# Mutations at the interface of a minibinder and a Rhodobacterales response regulator

The surface covered by the binder combined hydrophobic side chains, exposed loop backbone and scattered charges. It belonged to a Rhodobacterales response regulator containing a CheY-like receiver domain and a helix-turn-helix DNA-binding domain. The binder was a 64-residue miniprotein with two helices joined by a loop. All structures and outcomes described here were computed, and none was tested experimentally.

Target sequence: MALATPTEKQIRILVADDHEMILDVARMYLDQQGDMSVVTVPDLDAALNAFREEGPFDIVILDYQMPGMDGLAGLQKMVALAGDRPVAIITGNATRNLMNQSLDAGAAGIISKTLPMRSLANSIRFIHSGETYMPLHLMQDEPKKRAAESGPLSGREMTVLGHLGEGRKNKEIASALGLSEGTVKMHVMSICRKLEATNRTQAVVIARDIGLL

Starting binder: SGETPRERRQRERHERFERIFGRWLEDLLRRVREDGDVSISDLLNYIKMRDESRERIKEIDAAE

Computed backbone of the complex, before any changes:
């Protein structure tokens, strides 16, 4: 017996990805949206079985790079099974070629893994309304992300940390990365904060101690 | 107690790892719940850093 709002239609989503944490977090976020219900599976075979046995689903989202996909062959299998139900892929390495090939294979869209979870939910709503989702960043330069003030080291911060571990000065790091010295100083301060270090020397010591370097 | 200096270094290393990576995960999960301002790529970056760090810690512990 459901306690949810019975008059609101929910989008039933099947999500396949081989990373358990990704599935858990995606389920947590999407289930809390009020208009979505999510079933998660760890691979393509499980997705095919769930589509047959736990349906109907309104949309299927497949990680392009999970085991069993075999390039576009896995997408084509799910599209053939899903009939009129949209199937989208999600990937961290979307290219114009992959986008074109996926759409030609019958995908309803391509979702970038770089989108925040709230944008993933909006992409799902867009595809569910019957529109083909085409991420704008594949058609133009991506805007730079703002660095988070807390949480894990970013990819850029990991790169800067590597240079710190090699003993590079801020000017050398700035030159190597095409950044201003001011920007490098900001990264160093962020690294220190995130590693609970009082200075850059301690940040390197901590990073090596816990295996980041 | 009966803890050697080597055992203390290893325990403190693992405790620091768990504290820092635990805090990072808690921040990611809070941001997901509050405003969904975390991407799948952010989660994958965290997983990669954590797993690679764990493997290096095993090597560090074994070399001591």
């Amino acid at each position: 017996m459901a306690l949810a709002t019975p008059t609101e239609k929910q989008i039933r989503i099947l999500v396949a990805d081989d990373h358990e944490m990704i599935l858990d977090v995606a389920r947590m976020y999407l289930d809390q949206q009020g208009d979505m219900s999510v079933v998660t599976v760890p691979d393509l075979d499980a997705a095919l079985n769930a589509f047959r046995e736990e349906g109907p689903f309104d949309i299927v989202i497949l990680d392009y790079q999970m085991p069993g996909m075999d390039g576009l062959a896995g997408l084509q299998k799910m599209v053939a099974l899903a009939g009129d139900r949209p199937v989208a892929i999600i990937t961290g390495n979307a290219t114009r070629n992959l986008m074109n090939q996926s759409l030609d294979a019958g995908a309803a869209g391509i979702i970038s893994k770089t989108l925040p979870m709230r944008s993933l939910a909006n992409s799902i709503r867009f595809i569910h309304s019957g529109e083909t989702y085409m991420p704008l960043h594949l058609m133009q330069d991506e805007p730079k992300k703002r660095a988070a003030e807390s949480g894990p080291l970013s990819g850029r911060e990991m790169t800067v940390l590597g240079h710190l571990g090699e003993g590079r000065k801020n000017k050398e790091i700035a030159s190597a990365l095409g950044l201003s010295e001011g920007t490098v100083k900001m990264h160093v301060m962020s690294i220190c904060r995130k590693l609970e270090a009082t200075n850059r020397t301690q940040a390197v010591v901590i990073a090596r101690d816990i295996g980041l370097l | 107690s009966g803890e050697t200096p080597r055992e203390r270094r290893q325990r403190e290393r693992h405790e620091r790892f768990e504290r820092i990576f635990g805090r990072w995960l808690e921040d990611l999960l809070r941001r997901v719940r509050e405003d969904g301002d975390v991407s799948i790529s952010d989660l994958l970056n965290y997983i990669k850093m954590r797993d690679e760090s764990r493997e290096r810690i095993k090597e560090i512990d074994a070399a001591e």

The binder's first helix ran from the target's D209 and I210, past L195 and P152, to V25 and Y29. Its loop followed target residues K113 to R118, and its second helix returned from I22 towards G211. Each mutant was made from the best design so far and compared with it.

## 1. R13F

R13F, placed in the starting design, seemed inconsequential for predicted binding. In the binder's first helix, R13 had formed a salt bridge with the target's D209 and a hydrogen bond to its backbone. Phenylalanine could make neither and simply rested against D209, which suggested that these polar contacts were dispensable. The mutation was not kept.

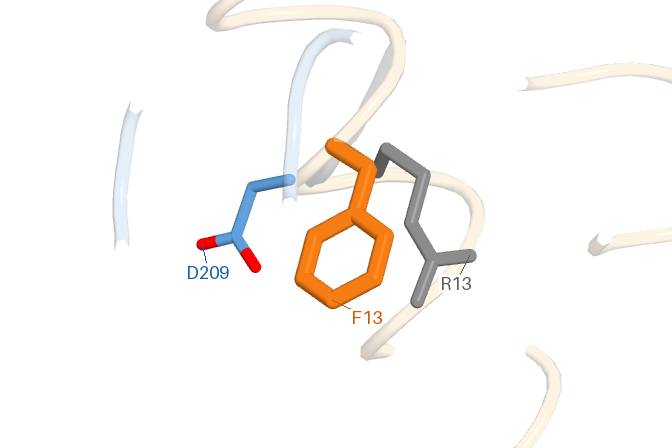
R13F beside target D209, with the old side chain in gray, the new one in orange and target residues in blue. Throughout, dashed lines are the polar contacts of just the one model drawn; a bond that most other predictions lack is treated as absent in the text.

## 2. R16V

With R16V in place, predicted binding stayed level. One turn further along the helix, R16 had lain against the target's I206 and I210 and paired with D209. The shorter valine reached only I210, and binder I20 lost its own contact with that residue. R13 remained available to D209, which may have cushioned the change. The starting design was retained.

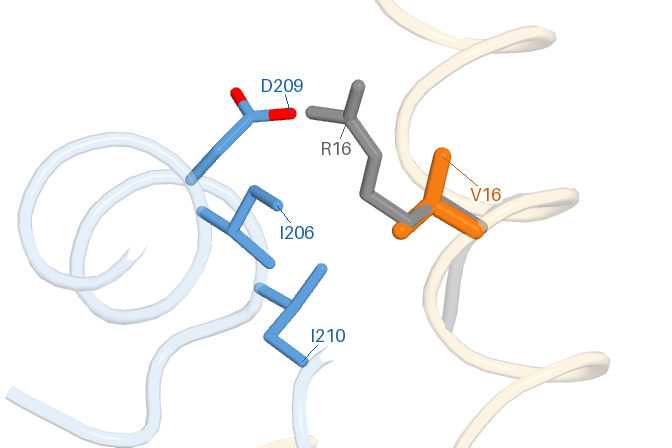
R16V with target I206, D209 and I210.

## 3. L44A

L44A appeared to have no effect on predicted binding. This leucine in the second helix had covered the target's H19 and I22, whereas alanine only grazed I22. Binder I40 and L43 also met I22, perhaps making the leucine redundant. The mutation was set aside.

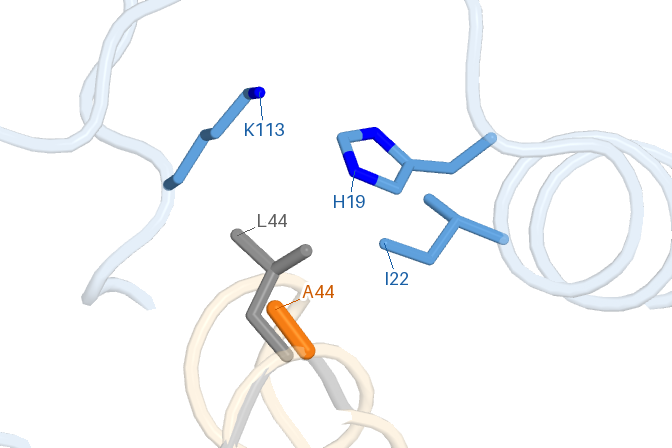
L44A with target H19, I22 and K113.

## 4. L28A

L28A proved unfavorable to predicted binding and was rejected. L28, in the first helix, had sat against the target's P152, and with alanine there the binder could no longer be placed reliably. A proline ring offers a nonpolar surface well suited to leucine, so the larger side chain probably helped anchor the binder. It may also have supported the binder's own fold.

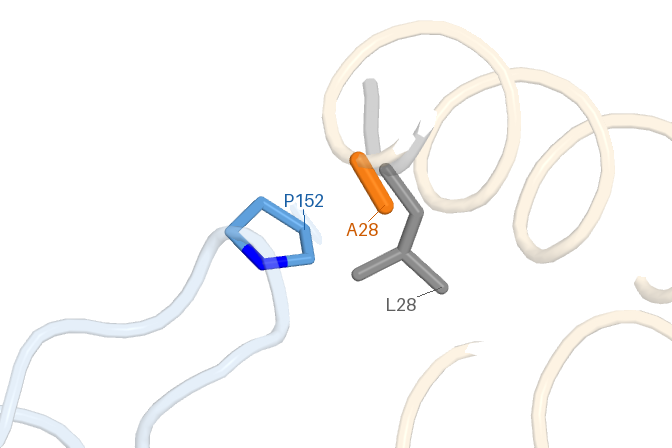
L28A with target P152.

## 5. N45V

With N45V, modelled binding was essentially unchanged. The asparagine, in the second helix, had formed a hydrogen bond to the backbone of target L153. Valine has no polar side-chain group and made no lasting contact with the target. The bond apparently added little, perhaps because water could replace it, and the mutation was not adopted.

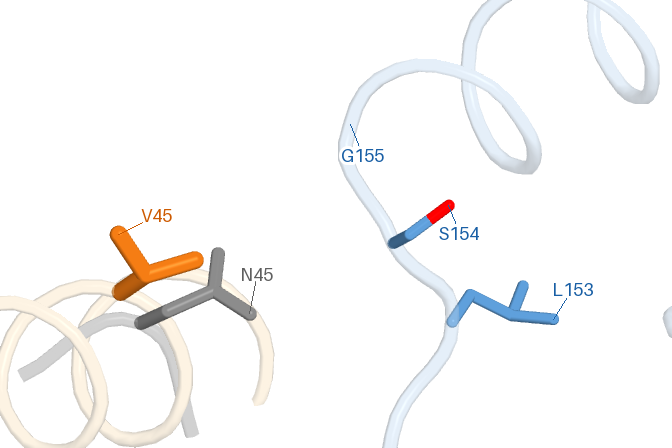
N45V with target L153, S154 and G155.

## 6. R13A and S39R

Together, R13A and S39R appeared to leave predicted binding as it was. Like phenylalanine before it, alanine at position 13 touched the target's D209 without bonding to it. In the binder's loop, arginine kept the contacts of S39 with target T114 and L115 and extended to P116. Either both changes were minor or they offset each other, and neither was carried forward.

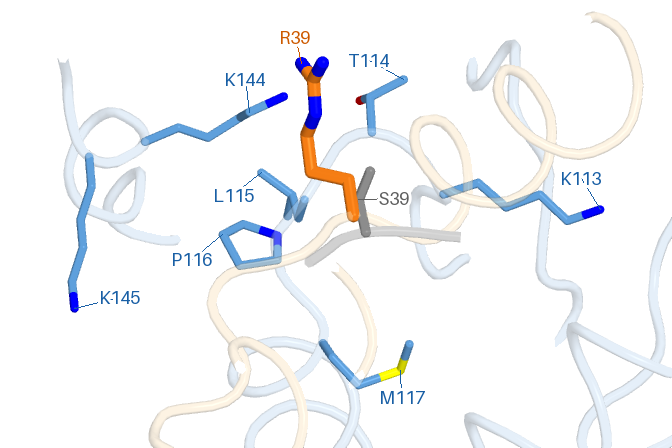
S39R with the target loop around T114, L115 and P116, and with K144 and K145.

## 7. M49Y

M49Y seemed to make no difference to predicted binding. In the second helix, M49 had touched the target's P152, L153 and M158. Tyrosine gave up P152, kept the other contacts and added a hydrogen bond to the L153 backbone. The site evidently accommodated either a flexible or an aromatic side chain, and methionine stayed.

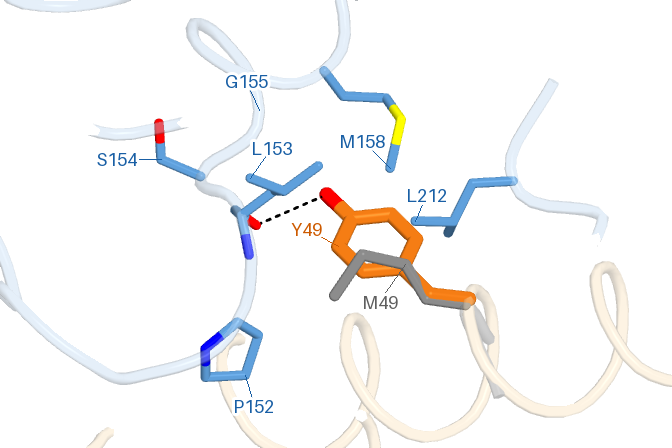
M49Y with target P152, L153, M158 and L212.

## 8. R23Q

With R23Q in place, predicted binding held steady. R23, in the first helix, had formed a salt bridge with target E196 and a hydrogen bond to the K194 backbone. The shorter, neutral glutamine made no persistent contact. Nearby, binder D27 released target S150 from its hydrogen bond, while binder R31 gained one to that residue's backbone. Binder R19 still paired with E196, possibly limiting the cost. The starting design remained the best so far.

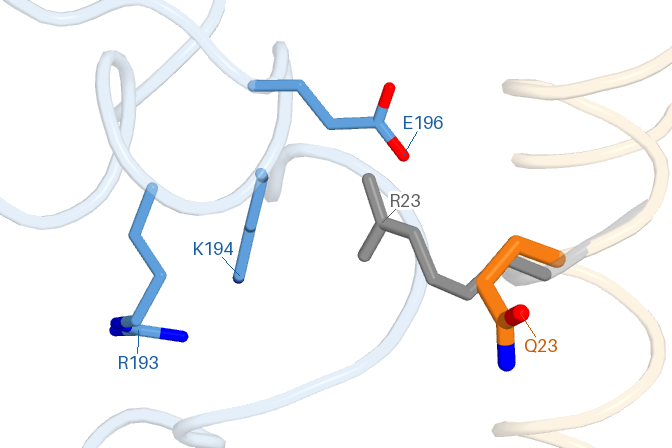
R23Q with target R193, K194 and E196.

## 9. E52Y and I57F

E52Y and I57F, both in the second helix, appeared to have no net effect on predicted binding. Tyrosine reached the target's L212, where glutamate had only skimmed G211. Phenylalanine, however, merely brushed D209 and I210, whereas isoleucine had sat firmly against I210. Binder R13 also lost its polar bonds to D209. Gains and losses may have cancelled, and the pair was not kept.

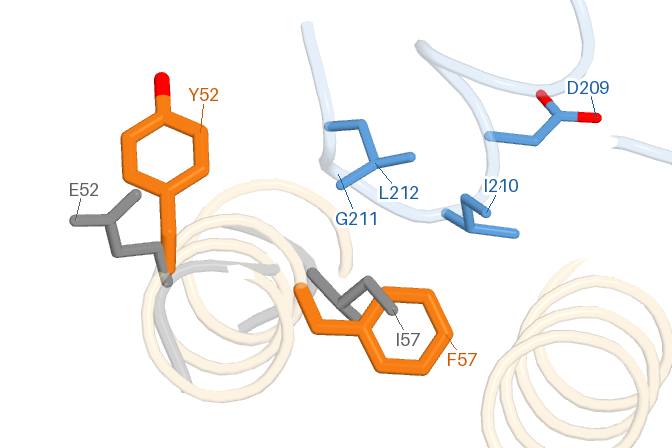
I57F and E52Y with target D209, I210, G211 and L212.

## 10. S53A and I60K

The combination of S53A and I60K seemed favorable to predicted binding. At position 53 in the second helix, alanine stayed against the target's G211 but lost serine's hydrogen bond to its backbone. Position 60 remained peripheral, with lysine lightly touching target R208 and L213 in place of R208 and D209.

These contacts did not explain the gain. Alanine favors helices more than serine does, and lysine suits an exposed position better than isoleucine, but neither mutation was tested alone. Both entered the new best design so far.

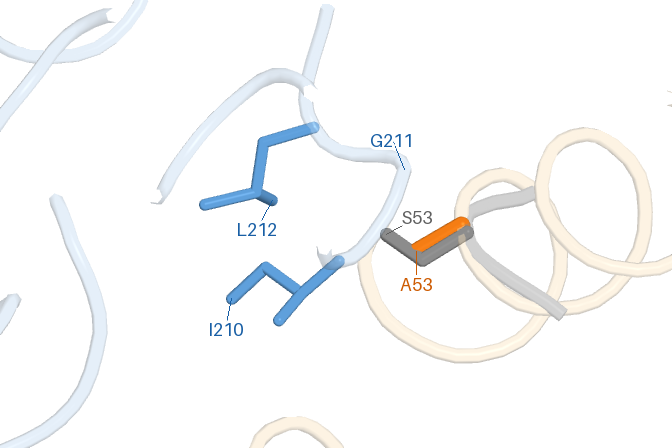
S53A with target I210, G211 and L212.

## 11. R31Y

With R31Y added, predicted binding rose. Late in the first helix, R31 had made only glancing contact with target A148. Tyrosine lay against the target's R146 and formed a hydrogen bond with S150, while binder D27 shifted its bond from S150 to the G151 backbone.

An aromatic ring can lie along an arginine side chain without the repulsion of a second positive charge, and the hydroxyl supplies a polar partner for serine. This double fit plausibly accounted for the improvement. R31Y was carried forward with S53A and I60K.

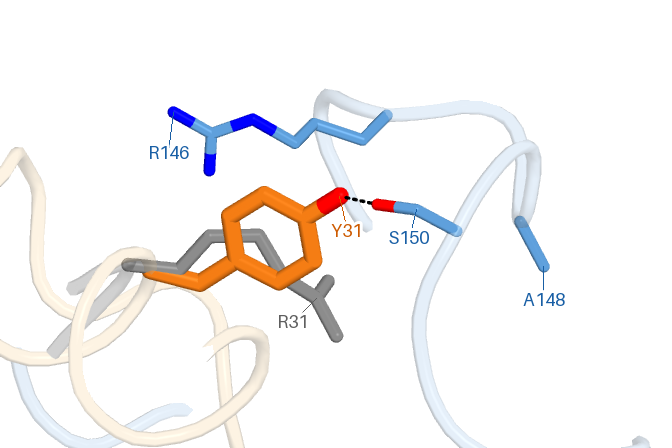
R31Y with target R146, A148 and S150.

## 12. S41A

S41A appeared to impair predicted binding and was discarded. At the start of the second helix, S41 had bonded to the backbone of target K113 through both its main chain and its hydroxyl. Alanine preserved the main-chain bond and the contact with target T114, but had no hydroxyl to offer. That side-chain bond probably helped hold the helix against the target loop.

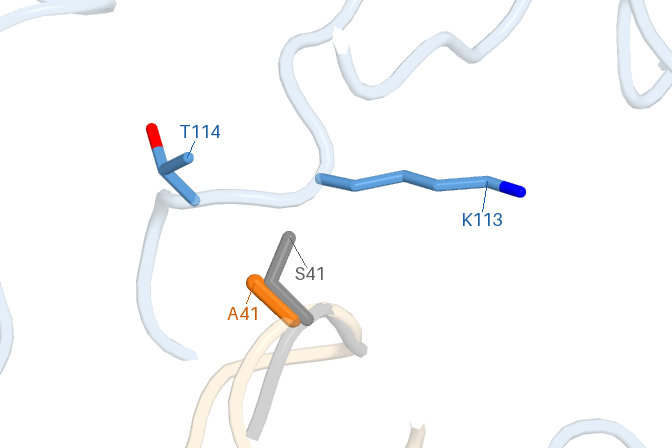
S41A with target K113 and T114.

## 13. E12L and E52L

E12L and E52L together seemed unfavorable to predicted binding. Position 12, in the first helix, had no stable target contact with either residue, and position 52 only skimmed the target's G211 before and after. The contacts therefore gave no explanation, and the loss could not be assigned to either leucine. Both glutamates were retained.

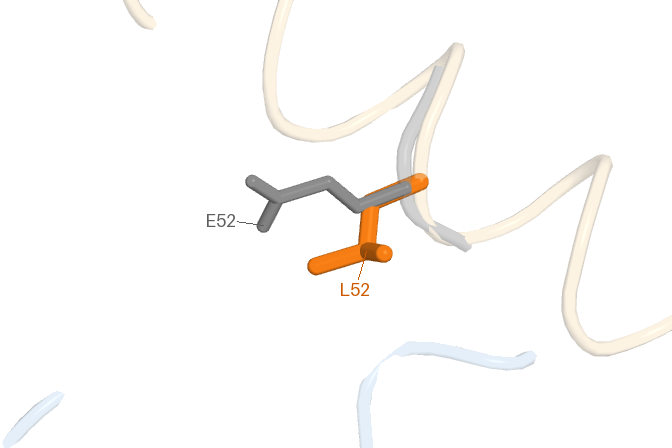
E52L, with no target residue close enough to be drawn.

## 14. F17L

With F17L in place, predicted binding fell. Both side chains met the target's I210 from the first helix, but the smaller leucine may have filled the space less well. Farther away, target R146 lost its salt bridge with binder D35 and engaged binder D37 and D42 instead. The contacts did not settle which change mattered, and phenylalanine was kept.

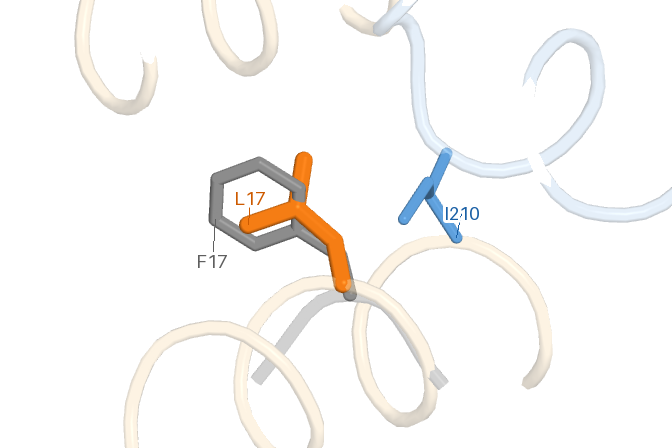
F17L with target I210.

## 15. F17L and S41A

Combining F17L with S41A appeared to impair predicted binding severely. Leucine still touched target I210, and alanine again lacked the side-chain bond to the K113 backbone. Binder I20 also lost contact with target L195, while binder D37 gained contact with P143. The drop exceeded that of either single mutant, suggesting that weakening separate parts of the interface compounded the damage. The pair was rejected.

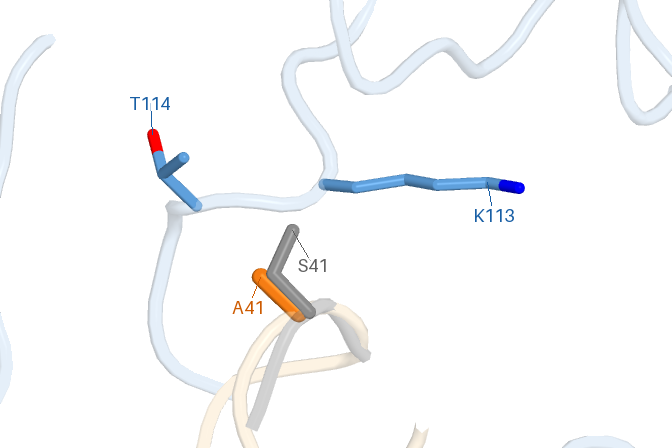
S41A with target K113 and T114.

## What the predictions favor

The best design overall was mutant 11, which carried R31Y, S53A and I60K. It was predicted to bind far better than the starting design, and its interface was modelled with confidence.

Final binder: SGETPRERRQRERHERFERIFGRWLEDLLRYVREDGDVSISDLLNYIKMRDEARERIKEKDAAE

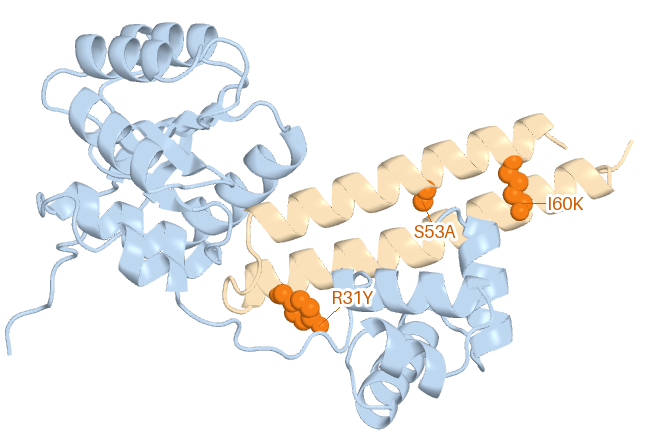
The final complex, with the target in pale blue, the binder in pale orange and side chains that differ from the start as orange spheres.

The predictions favored a substantial hydrophobic side chain at binder position 28 against target P152, and phenylalanine over leucine at 17 against I210. They also favored a serine hydroxyl at 41 for the K113 backbone, and tyrosine at 31 to meet R146 and S150. Alanine at 53 and lysine at 60 were supported only as a pair. Binder W24, lying between target P152 and L195, and the main-chain bonds from binder G36, V38 and I40 to the target's K113–R118 stretch also appeared central, although none of these residues was mutated.

Binder positions 13, 16, 23, 44, 45 and 49 each tolerated a substitution, so a salt bridge or hydrogen bond was not necessarily an important one. The changes to avoid, according to the predictions, were shrinking L28, placing leucines at both 12 and 52, and trimming F17 or S41, especially both at once.